# Walking through a computed antibody interface on GldC

A tryptophan on a strand is the landmark of this site: a broad, flat, greasy side chain, and the only strand residue in a surface otherwise built from helices and loops. It belongs to the target, the bacterial gliding motility protein GldC. The binder is an antibody Fv, a heavy and a light variable domain. Everything below, structures and outcomes alike, is a model's prediction and not a laboratory result.

Target sequence: MKQSEIKFTVSLDEEKVPVKLEWEASDSGMEGTKVCNATLLTIWDPNENTTLRIDLWTKDMLVDDMKRFFYENFFTLADTYQRATNDVELSSEIKKFATEFGKKAGILESTKL

Starting design, heavy then light: VH: EVQLQQSGPELVKPGASVKMSCKASGYLLLFQDLHWVKQKPGQGLEWIGYIFLLDGDTKYNEKFKGKATLTSDKSSSTAYMELSSLTSEDSAVYYCARFGLKSYWGQGTLVTVSA VL: DIVMTQSPATLSVTPGDRVSLSCRASQSIYVSLHWYRQKSHESPRLLIKYAAQLDSGIPSRFSGSGSGSDFTLSINSVEPEDVGVYYCQNYNQYPFTFGSGTKLEIK

Co-folded model of the target and the binder:
């Protein structure tokens, strides 16, 4: 059995607010730690049959970056959903919504003008 | 900047096999699909399949099942494609690529099948 | 498999012309349509993702429109460096099929 680790380190200020988020993955070709401003960790707990979430972002995560982060996440979640379930139709509906999200959030502006 | 570096050209005989590589220069592609595409000389693009580098998960275009085999080595950020039972119809440039919101293409590996 | 039909096969233009390239999918692919340009002896380059989103670094003279099964790539003022073959790609479902391409040439 081979083991790999993914580690997140959260630096907090005096008020317990995240100010720095770092991550690394062993055995991956990745060298050293990398800084990031946001992560959404979702965990399926098989004992409770439920999803657990750890949502972290730092003071440096701008509102517009958060909007773009969610926009991109919808497309990526759709791809993962299709890969895991082979449900093309629902995956496509998620992407359709993601496009509308991008328009309404001000990310996709060229066609609505 | 992320780059995809592919192995050099191959000249092979009918009936043989060939294995080519695609190495990612950065860590980001470990957490994403890597796709393979065929392009015959002067012709269009054909999707072969993907491999997810981190866990080795694969999906193939049915047309290429039995022809192409995709594998990966996550510690070196390298994907491989092996083509078996080569015929002249397999003579092409083969690309590895990342699709989606960010796109990266390797430079291609030329395979020439000649008797 | 979703068949992607591009037209015209070849488009010969003069610099400064406005051009439109057509791509039709054999069934709805919603907005999951990518456009690539391949210059001679080069790998394809993503131009437009998800039907209408310009990729980073792509000039604003390029635009994309459409959804469902009918898509258009437009260049509002063609420049000499735009010569190449343009491919559309179904990115909605496996297999991720490509169109046969439109070759853009300068007269």
């Amino acid at each position: 059995m081979k083991q790999s680790e993914i580690k997140f380190t959260v630096s907090l200020d005096e008020e317990k607010v995240p100010v720095k988020l770092e991550w690394e993955a062993s055995d991956s070709g990745m060298e050293g730690t990398k800084v990031c401003n946001a992560t959404l960790l979702t965990i399926w707990d098989p004992n409770e049959n439920t999803t657990l979430r750890i949502d972290l972002w730092t003071k440096d995560m701008l509102v517009d970056d958060m909007k773009r982060f969610f926009y991109e996440n919808f497309f990526t979640l759709a791809d993962t959903y299709q890969r895991a379930t082979n449900d093309v139709e629902l995956s496509s509906e998620i992407k359709k919504f993601a496009t509308e999200f991008g328009k309404k959030a001000g990310i996709l502006e060229s066609t609505k003008l | 900047e992320v780059q995809l570096q592919q192995s050099g050209p191959e000249l092979v005989k009918p009936g043989a096999s060939v294995k080519m590589s695609c190495k990612a220069s950065g860590y980001l592609l470990l957490f994403q699909d890597l796709h393979w595409v065929k392009q015959k000389p002067g012709q269009g693009l054909e999707w072969i399949g993907y491999i997810f580098l981190l866990d080795g998960d694969t999906k193939y275009n049915e047309k290429f099942k039995g022809k192409a085999t995709l594998t990966s080595d996550k510690s070196s950020s390298t994907a491989y494609m092996e083509l078996s039972s080569l015929t002249s119809e397999d003579s092409a440039v083969y690309y590895c690529a990342r699709f989606g919101l960010k796109s990266y293409w390797g430079q291609g590996t030329l395979v020439t099948v000649s008797a | 498999d979703i068949v992607m039909t591009q037209s015209p096969a070849t488009l010969s233009v003069t610099p400064g012309d406005r051009v439109s390239l057509s791509c039709r999918a054999s069934q709805s692919i919603y907005v999951s349509l990518h456009w690539y340009r391949q210059k001679s002896h080069e790998s394809p380059r993503l131009l437009i993702k998800y039907a209408a989103q310009l990729d980073s670094g792509i000039p604003s003279r390029f635009s994309g429109s459409g959804s469902g099964s009918d898509f258009t790539l437009s260049i509002n003022s063609v420049e000499p460096e735009d010569v190449g073959v343009y491919y559309c790609q179904n990115y909605n479902q496996y297999p991720f099929t490509f169109g046969s391409g439109t070759k853009l040439e300068i007269k």

Residues are numbered sequentially along each chain shown, so antibody numbers may differ from standard schemes.

The landmark is target Trp23. In the starting design, heavy Tyr27 and Phe31 lie against it, and Tyr27 also reaches target Met30 and Lys34. Heavy Leu101 sits over target Glu72 and Phe75 on a helix, and heavy Asp57 pairs with target Arg83. The light chain covers helical residues further along, including target Val88 and Ser92. Each design below changes the baseline, meaning the best design so far, and replaces it only if predicted to be better.

1. The first mutation is heavy D33W, in CDR-H1. By the model's reckoning, this variant is a weaker binder than the baseline. Heavy Asp33 starts at the edge of the interface, only just within reach of target Arg83. The mutation trades a small, negatively charged side chain for a large, neutral aromatic one, and the model cannot place the new Trp33 with confidence. With no dependable contacts to read, the cause stays open. The baseline remains the starting design.

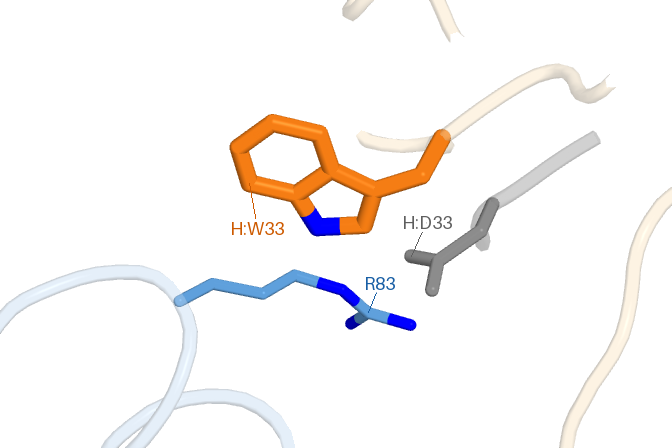
Heavy D33W in close-up, old side chain in gray, new one in orange, and target Arg83 in blue. Dashes in these pictures mark polar contacts in a single prediction; the text goes by what most predictions agree on, which may be fewer bonds.

2. Next comes light A52E, in CDR-L2. Adding it to the binder should make binding tighter, according to the prediction. Light Ala52 is a small side chain with only a marginal approach to target Thr111. Glu52 is longer and negatively charged, and it forms a salt bridge with target Lys103. Elsewhere, heavy Tyr27 loses its packing on target Trp23. The likely reason for the gain is charge: an acid now faces a lysine that previously had no partner from this position. Light Glu52 joins the baseline.

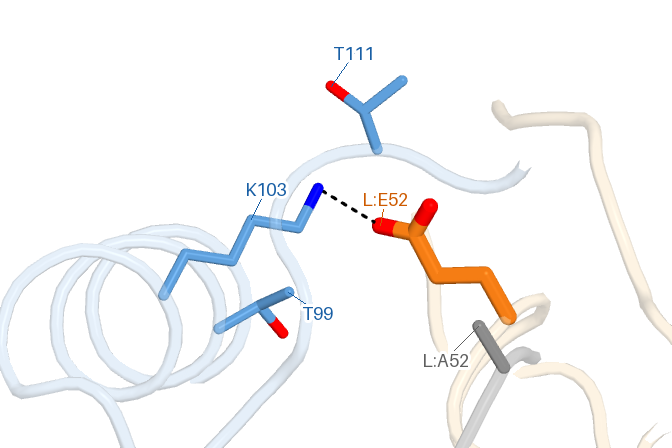
Light A52E in close-up, with target Thr99, Lys103 and Thr111.

3. Light S32D tries an acid again, now in CDR-L1. Taken alone, this variant may well bind the target less tightly than the baseline. Light Ser32 hardly meets target Lys95, whereas Asp32 packs against that lysine and forms a salt bridge with it. Light Tyr50 also gains a hydrogen bond to target Asp79. Against this, heavy Asp57 loses its salt bridge with target Arg83, and light Tyr91 loses its hydrogen bond to Asp79. A plausible reading is that the new charge pair does not repay what is lost elsewhere. Light Ser32 stays.

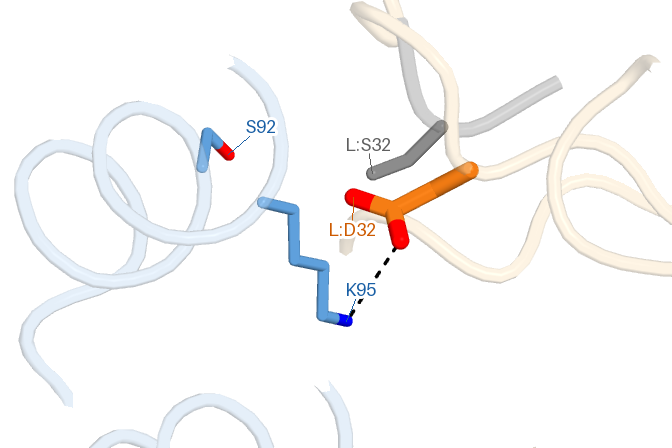
Light S32D in close-up, with target Ser92 and Lys95.

4. Two mutations arrive together: heavy D57E + light N92V. Binding of the target by this binder is predicted to improve. Heavy Asp57, in CDR-H2, has a salt bridge with target Arg83; Glu57 keeps the charge but has no steady contact. Light Asn92, in CDR-L3, hydrogen-bonds to target Ser92 and, through its backbone, to target Gln82; Val92 keeps only the backbone bond. Heavy Tyr50 and Phe52 also leave Arg83, and light Tyr91 leaves target Asp79. In return, heavy Leu30 packs on target Gly29, heavy Leu54 on target Ser28, and the heavy Lys74 side chain hydrogen-bonds to the backbone of target Asp27. The benefit may come from this closer hold on the target loop, but the two mutations cannot be credited separately. Both join the baseline.

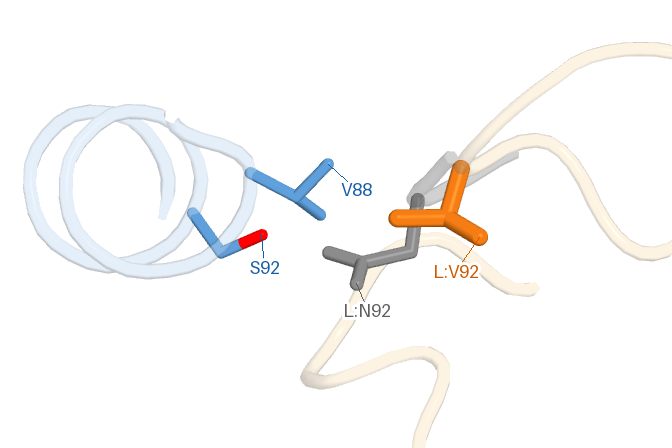
Light N92V in close-up, with target Val88 and Ser92.

5. Another pair follows: heavy E57Q + light Q53K. By the model's reckoning, this variant is a weaker binder than the baseline. Heavy Gln57 gains contacts that Glu57 lacks, packing on target Arg83 and hydrogen-bonding to its backbone. Light Gln53, in CDR-L2, begins with hydrogen bonds to target Tyr71 and Thr99 and packing on Thr99 and Leu108. Lys53 has none of these and lies beside target Arg68 instead. The whole binding pose differs too. Two positive charges side by side should repel, which may contribute, though the pair was not separated. Neither mutation is kept.

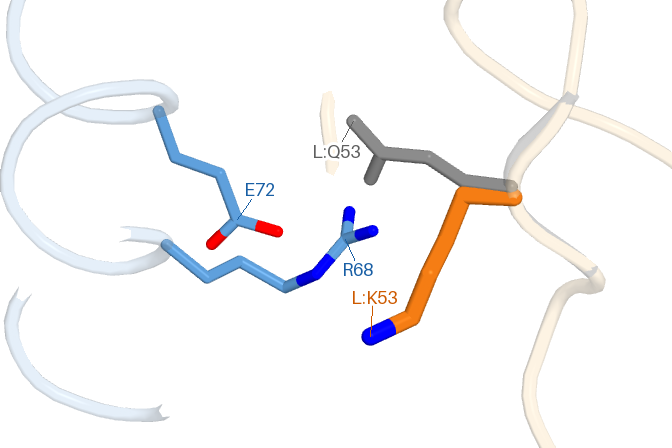
Light Q53K in close-up, the old binder laid onto the new pose, with target Arg68 and Glu72.

6. Heavy L101Y changes the middle of CDR-H3. Adding it to the binder should make binding much weaker, on this prediction. Heavy Leu101 packs on target Tyr71, Glu72 and Phe75, a compact greasy side chain set against a helix. Tyr101 is larger and carries a polar hydroxyl, and the model finds no placement for it that can be trusted. Perhaps the space filled by leucine does not suit the bigger ring, but without a reliable pose that is only an inference. Heavy Leu101 stays.

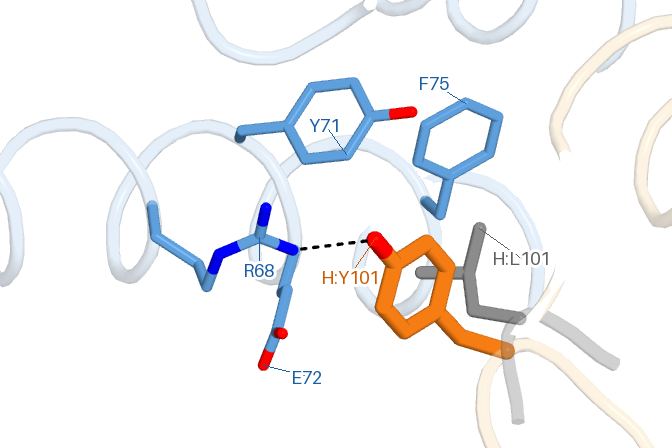
Heavy L101Y in close-up, with target Arg68, Tyr71, Glu72 and Phe75.

7. Light V31I is a subtle change in CDR-L1, adding a single carbon. Taken alone, this variant may well bind the target more tightly than the baseline. Light Val31 lies near target Ser92, Lys95 and Lys96 without settling firmly on any of them. Ile31 packs properly on Lys95 and Lys96. Lysine is charged only at its tip, and the rest of its side chain is a hydrocarbon stem, so a slightly larger greasy residue plausibly finds more to rest against. Light Ile31 joins the baseline.

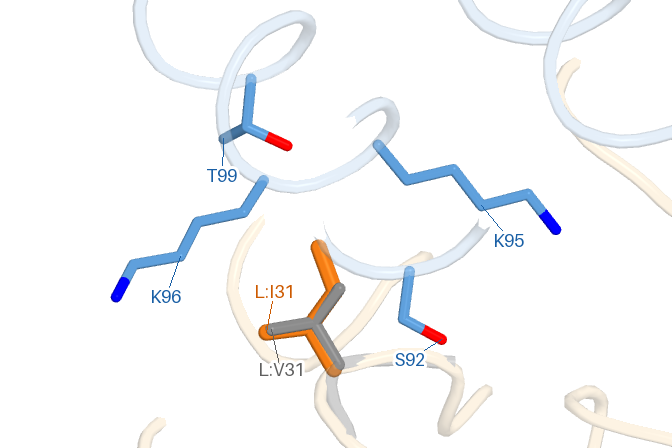
Light V31I in close-up, with target Ser92, Lys95, Lys96 and Thr99.

8. Heavy L101W returns to CDR-H3 with the largest side chain available. Binding of the target by this binder is predicted to deteriorate markedly. Locally the contacts look generous: Trp101 still packs on target Tyr71, Glu72 and Phe75, as Leu101 does, and adds a hydrogen bond to Glu72. The binder shifts as a whole, however. Heavy Phe31 moves from target Trp23 to Ile6, and heavy Leu30 gives up Gly29 and Met30 for Asp27, while heavy Leu28 picks up Trp23. The extra bulk may be what displaces the binder. Heavy Leu101 stays.

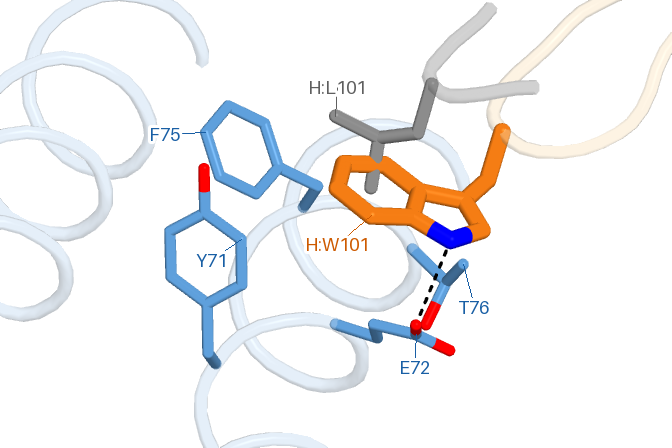
Heavy L101W in close-up, with target Tyr71, Glu72, Phe75 and Thr76.

9. Heavy L30I + heavy D33W combines two mutations in CDR-H1. By the model's reckoning, this variant is about as good a binder as the baseline. Heavy Leu30 packs on target Gly29 and Met30, and Ile30 does the same while also touching Ser28. Heavy Asp33 now has a salt bridge with target Arg83, which Trp33 replaces with packing on the same residue. Exchanging one kind of contact with arginine for another may leave little net change. The baseline stands.

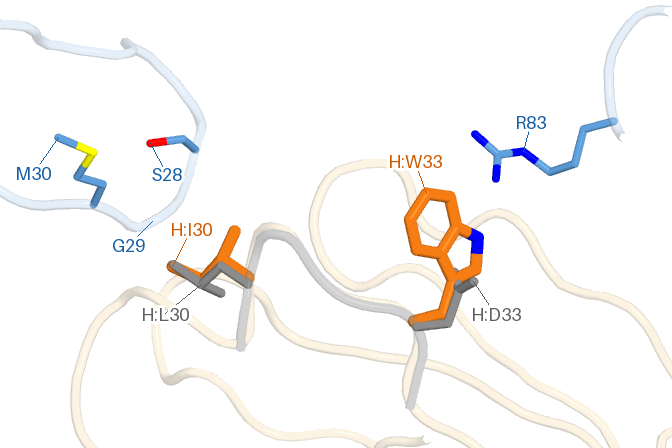
Heavy L30I + D33W in close-up, with target Ser28, Gly29, Met30 and Arg83.

10. Heavy L30I is now tested by itself. Adding it to the binder should make binding no different, as far as the model can tell. Ile30 packs on target Gly29 and Met30 exactly as Leu30 does. The two side chains have the same atoms in a different branching pattern, so a similar result is unsurprising. The baseline keeps heavy Leu30.

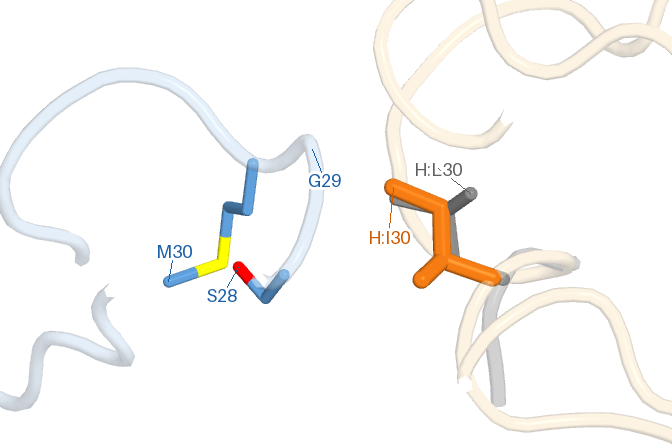
Heavy L30I in close-up, with target Ser28, Gly29 and Met30.

11. Light I29V trims one carbon from a residue in CDR-L1. Taken alone, this variant may well bind the target about as tightly as the baseline. Neither light Ile29 nor Val29 has a steady contact with the target, and both are greasy and similar in size. A small change away from the interface gives the prediction little to respond to. The baseline keeps light Ile29.

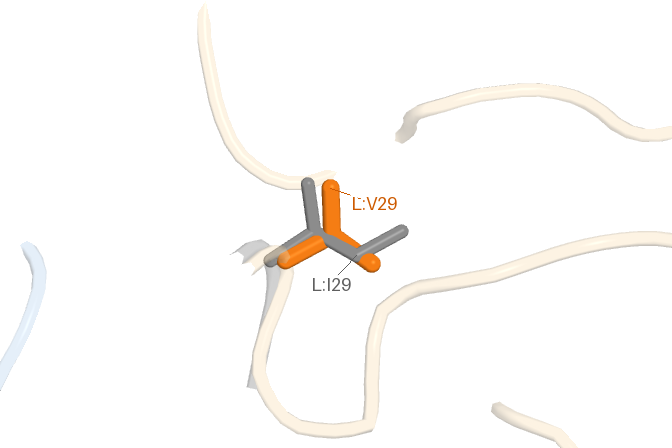
Light I29V in close-up, with no target residue near enough to be drawn.

12. Light V92M goes back to CDR-L3. Binding of the target by this binder is predicted to deteriorate. Light Val92 holds target Gln82 through a backbone hydrogen bond, and Met92 keeps that bond. The longer side chain even gains packing on target Val88. The contacts therefore do not explain the loss, and they are a reminder that an added contact is not always an added benefit. Light Val92 stays.

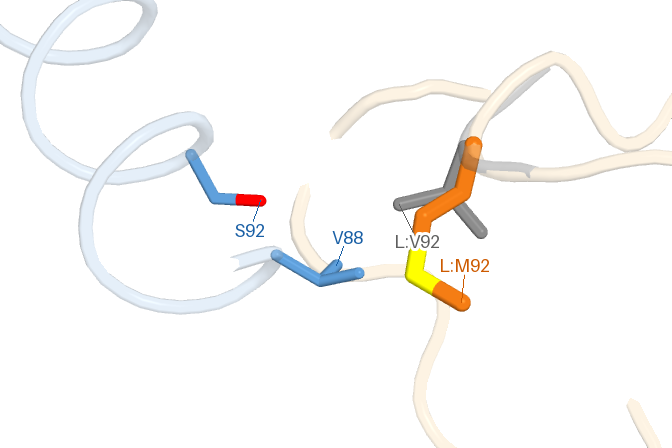
Light V92M in close-up, with target Val88 and Ser92.

13. Heavy L54F places an aromatic ring in CDR-H2. By the model's reckoning, this variant is about as good a binder as the baseline. Heavy Leu54 packs on target Ser28, and Phe54 does the same. Both side chains are greasy, and the larger one reaches no further target residue, which may be why nothing much changes. The baseline keeps heavy Leu54.

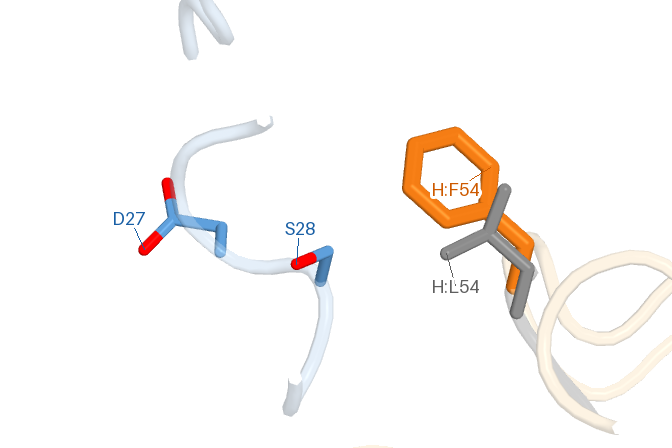
Heavy L54F in close-up, with target Asp27 and Ser28.

14. Heavy F31L + heavy L54R alters both loops that face the target's Trp23 and Ser28. Adding the pair to the binder should make binding weaker, the model suggests. Heavy Phe31 packs on target Trp23 and Met30, but Leu31 has no steady contact. Heavy Leu54 packs on Ser28, but Arg54 also has none. Heavy Tyr27 loses target Lys34, and heavy Leu30 swaps Gly29 and Met30 for Ser28. Heavy Asp55 gains a salt bridge with target Arg83, and heavy Phe52 packs there too. Losing the aromatic ring beside Trp23 may matter, but the mutations came together and the blame cannot be divided. The baseline stands.

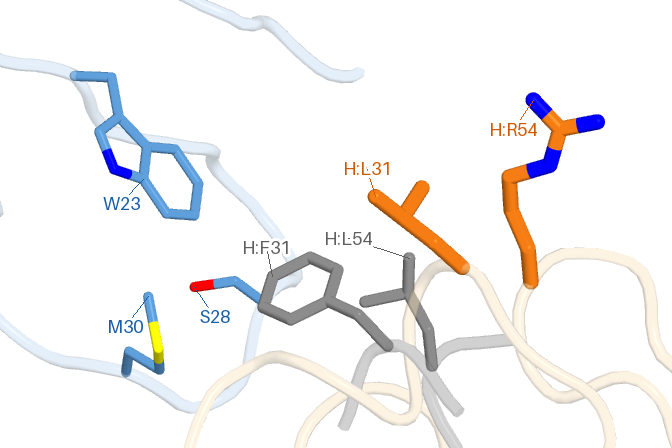
Heavy F31L + L54R in close-up, with target Trp23, Ser28 and Met30.

15. Light Y50T removes an aromatic ring from CDR-L2. Taken alone, this variant may well bind the target far less tightly than the baseline. Light Tyr50 packs on both target Phe75 and Lys95. Thr50 is much smaller, and it keeps Phe75 but loses Lys95. The likely cost is contact surface: threonine has no ring to spread across the two residues. Light Tyr50 stays.

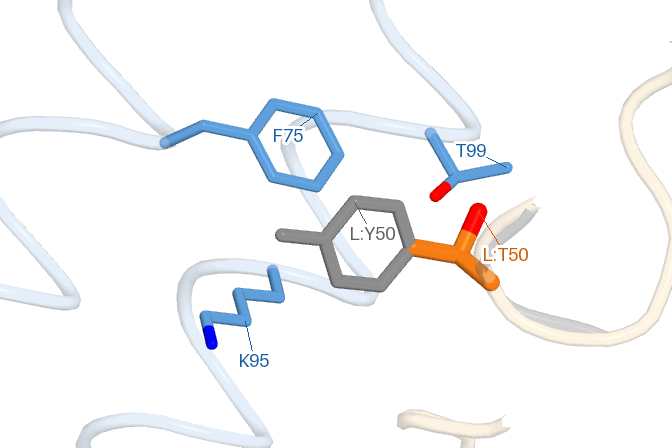
Light Y50T in close-up, with target Phe75, Lys95 and Thr99.

16. Light S32H revisits CDR-L1. Binding of the target by this binder is predicted to deteriorate sharply. Light Ser32 barely meets target Lys95, while His32 packs on Lys95 and Ser92 and hydrogen-bonds to Ser92. On contacts alone this looks like a gain, so they do not account for the result. One possibility is that the larger side chain crowds a place where serine fits easily. The baseline keeps light Ser32.

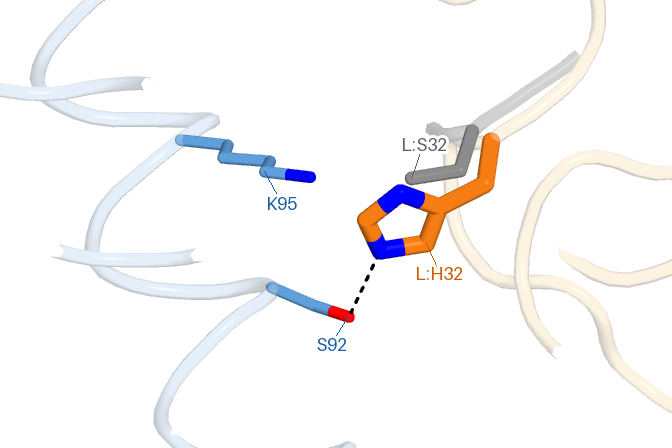
Light S32H in close-up, with target Ser92 and Lys95.

The best design overall is therefore the baseline that has stood since light V31I. It carries heavy D57E and light V31I, A52E and N92V, and is predicted to bind far better than the starting design.

Final design, heavy then light: VH: EVQLQQSGPELVKPGASVKMSCKASGYLLLFQDLHWVKQKPGQGLEWIGYIFLLDGETKYNEKFKGKATLTSDKSSSTAYMELSSLTSEDSAVYYCARFGLKSYWGQGTLVTVSA VL: DIVMTQSPATLSVTPGDRVSLSCRASQSIYISLHWYRQKSHESPRLLIKYAEQLDSGIPSRFSGSGSGSDFTLSINSVEPEDVGVYYCQNYVQYPFTFGSGTKLEIK

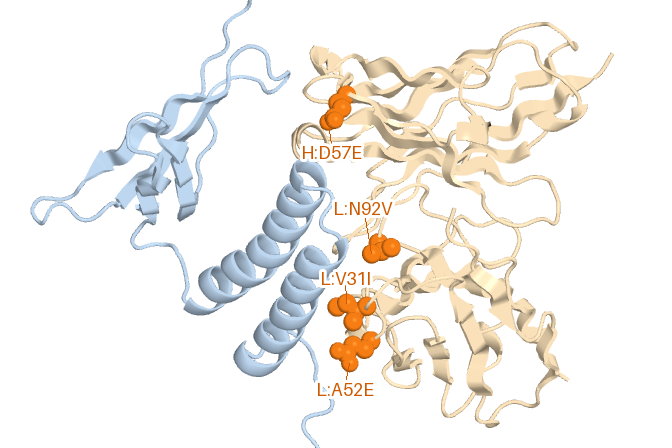
The whole final complex, with the target in pale blue, the binder in pale orange, and the side chains that differ from the start as orange spheres.

What does this target want from a binder? The predictions favor a compact, greasy side chain at heavy 101, against target Tyr71, Glu72 and Phe75. Leucine serves there, and both larger aromatics fare far worse. They also favor an aromatic ring at light 50, where tyrosine spans target Phe75 and Lys95.

Around the target loop from Asp27 to Met30, greasy residues suit heavy 30 and 54, and leucine can give way to isoleucine at 30 or phenylalanine at 54 with little change. Heavy Phe31 covers Trp23 and Met30 and looks worth keeping, though its replacement was tested only alongside another mutation.

The target's lysines reward two different approaches. An acid at light 52 pairs with Lys103, while isoleucine at light 31 rests on Lys95 and Lys96. An acid is not a universal answer, however: at light 32, next to Lys95, aspartate and histidine both lose to serine, so a small side chain is the safer choice. At light 92, valine is favored over methionine, but its advantage over asparagine is not isolated from heavy D57E.

Arg83 is less clear-cut. Heavy Asp33 forms a salt bridge with it in the final design, yet tryptophan there is worse in one background and roughly neutral in another, where it came with L30I. Heavy 57 was changed only in pairs, so its preference remains open.

The things to avoid are bulk at heavy 101, loss of the ring at light 50, and probably a positive charge at light 53, where glutamine bonds with Tyr71 and Thr99 and lysine ends up near Arg68. Above all, a new contact should be weighed against the rest of the interface: several variants here gain one and are still predicted to bind less well.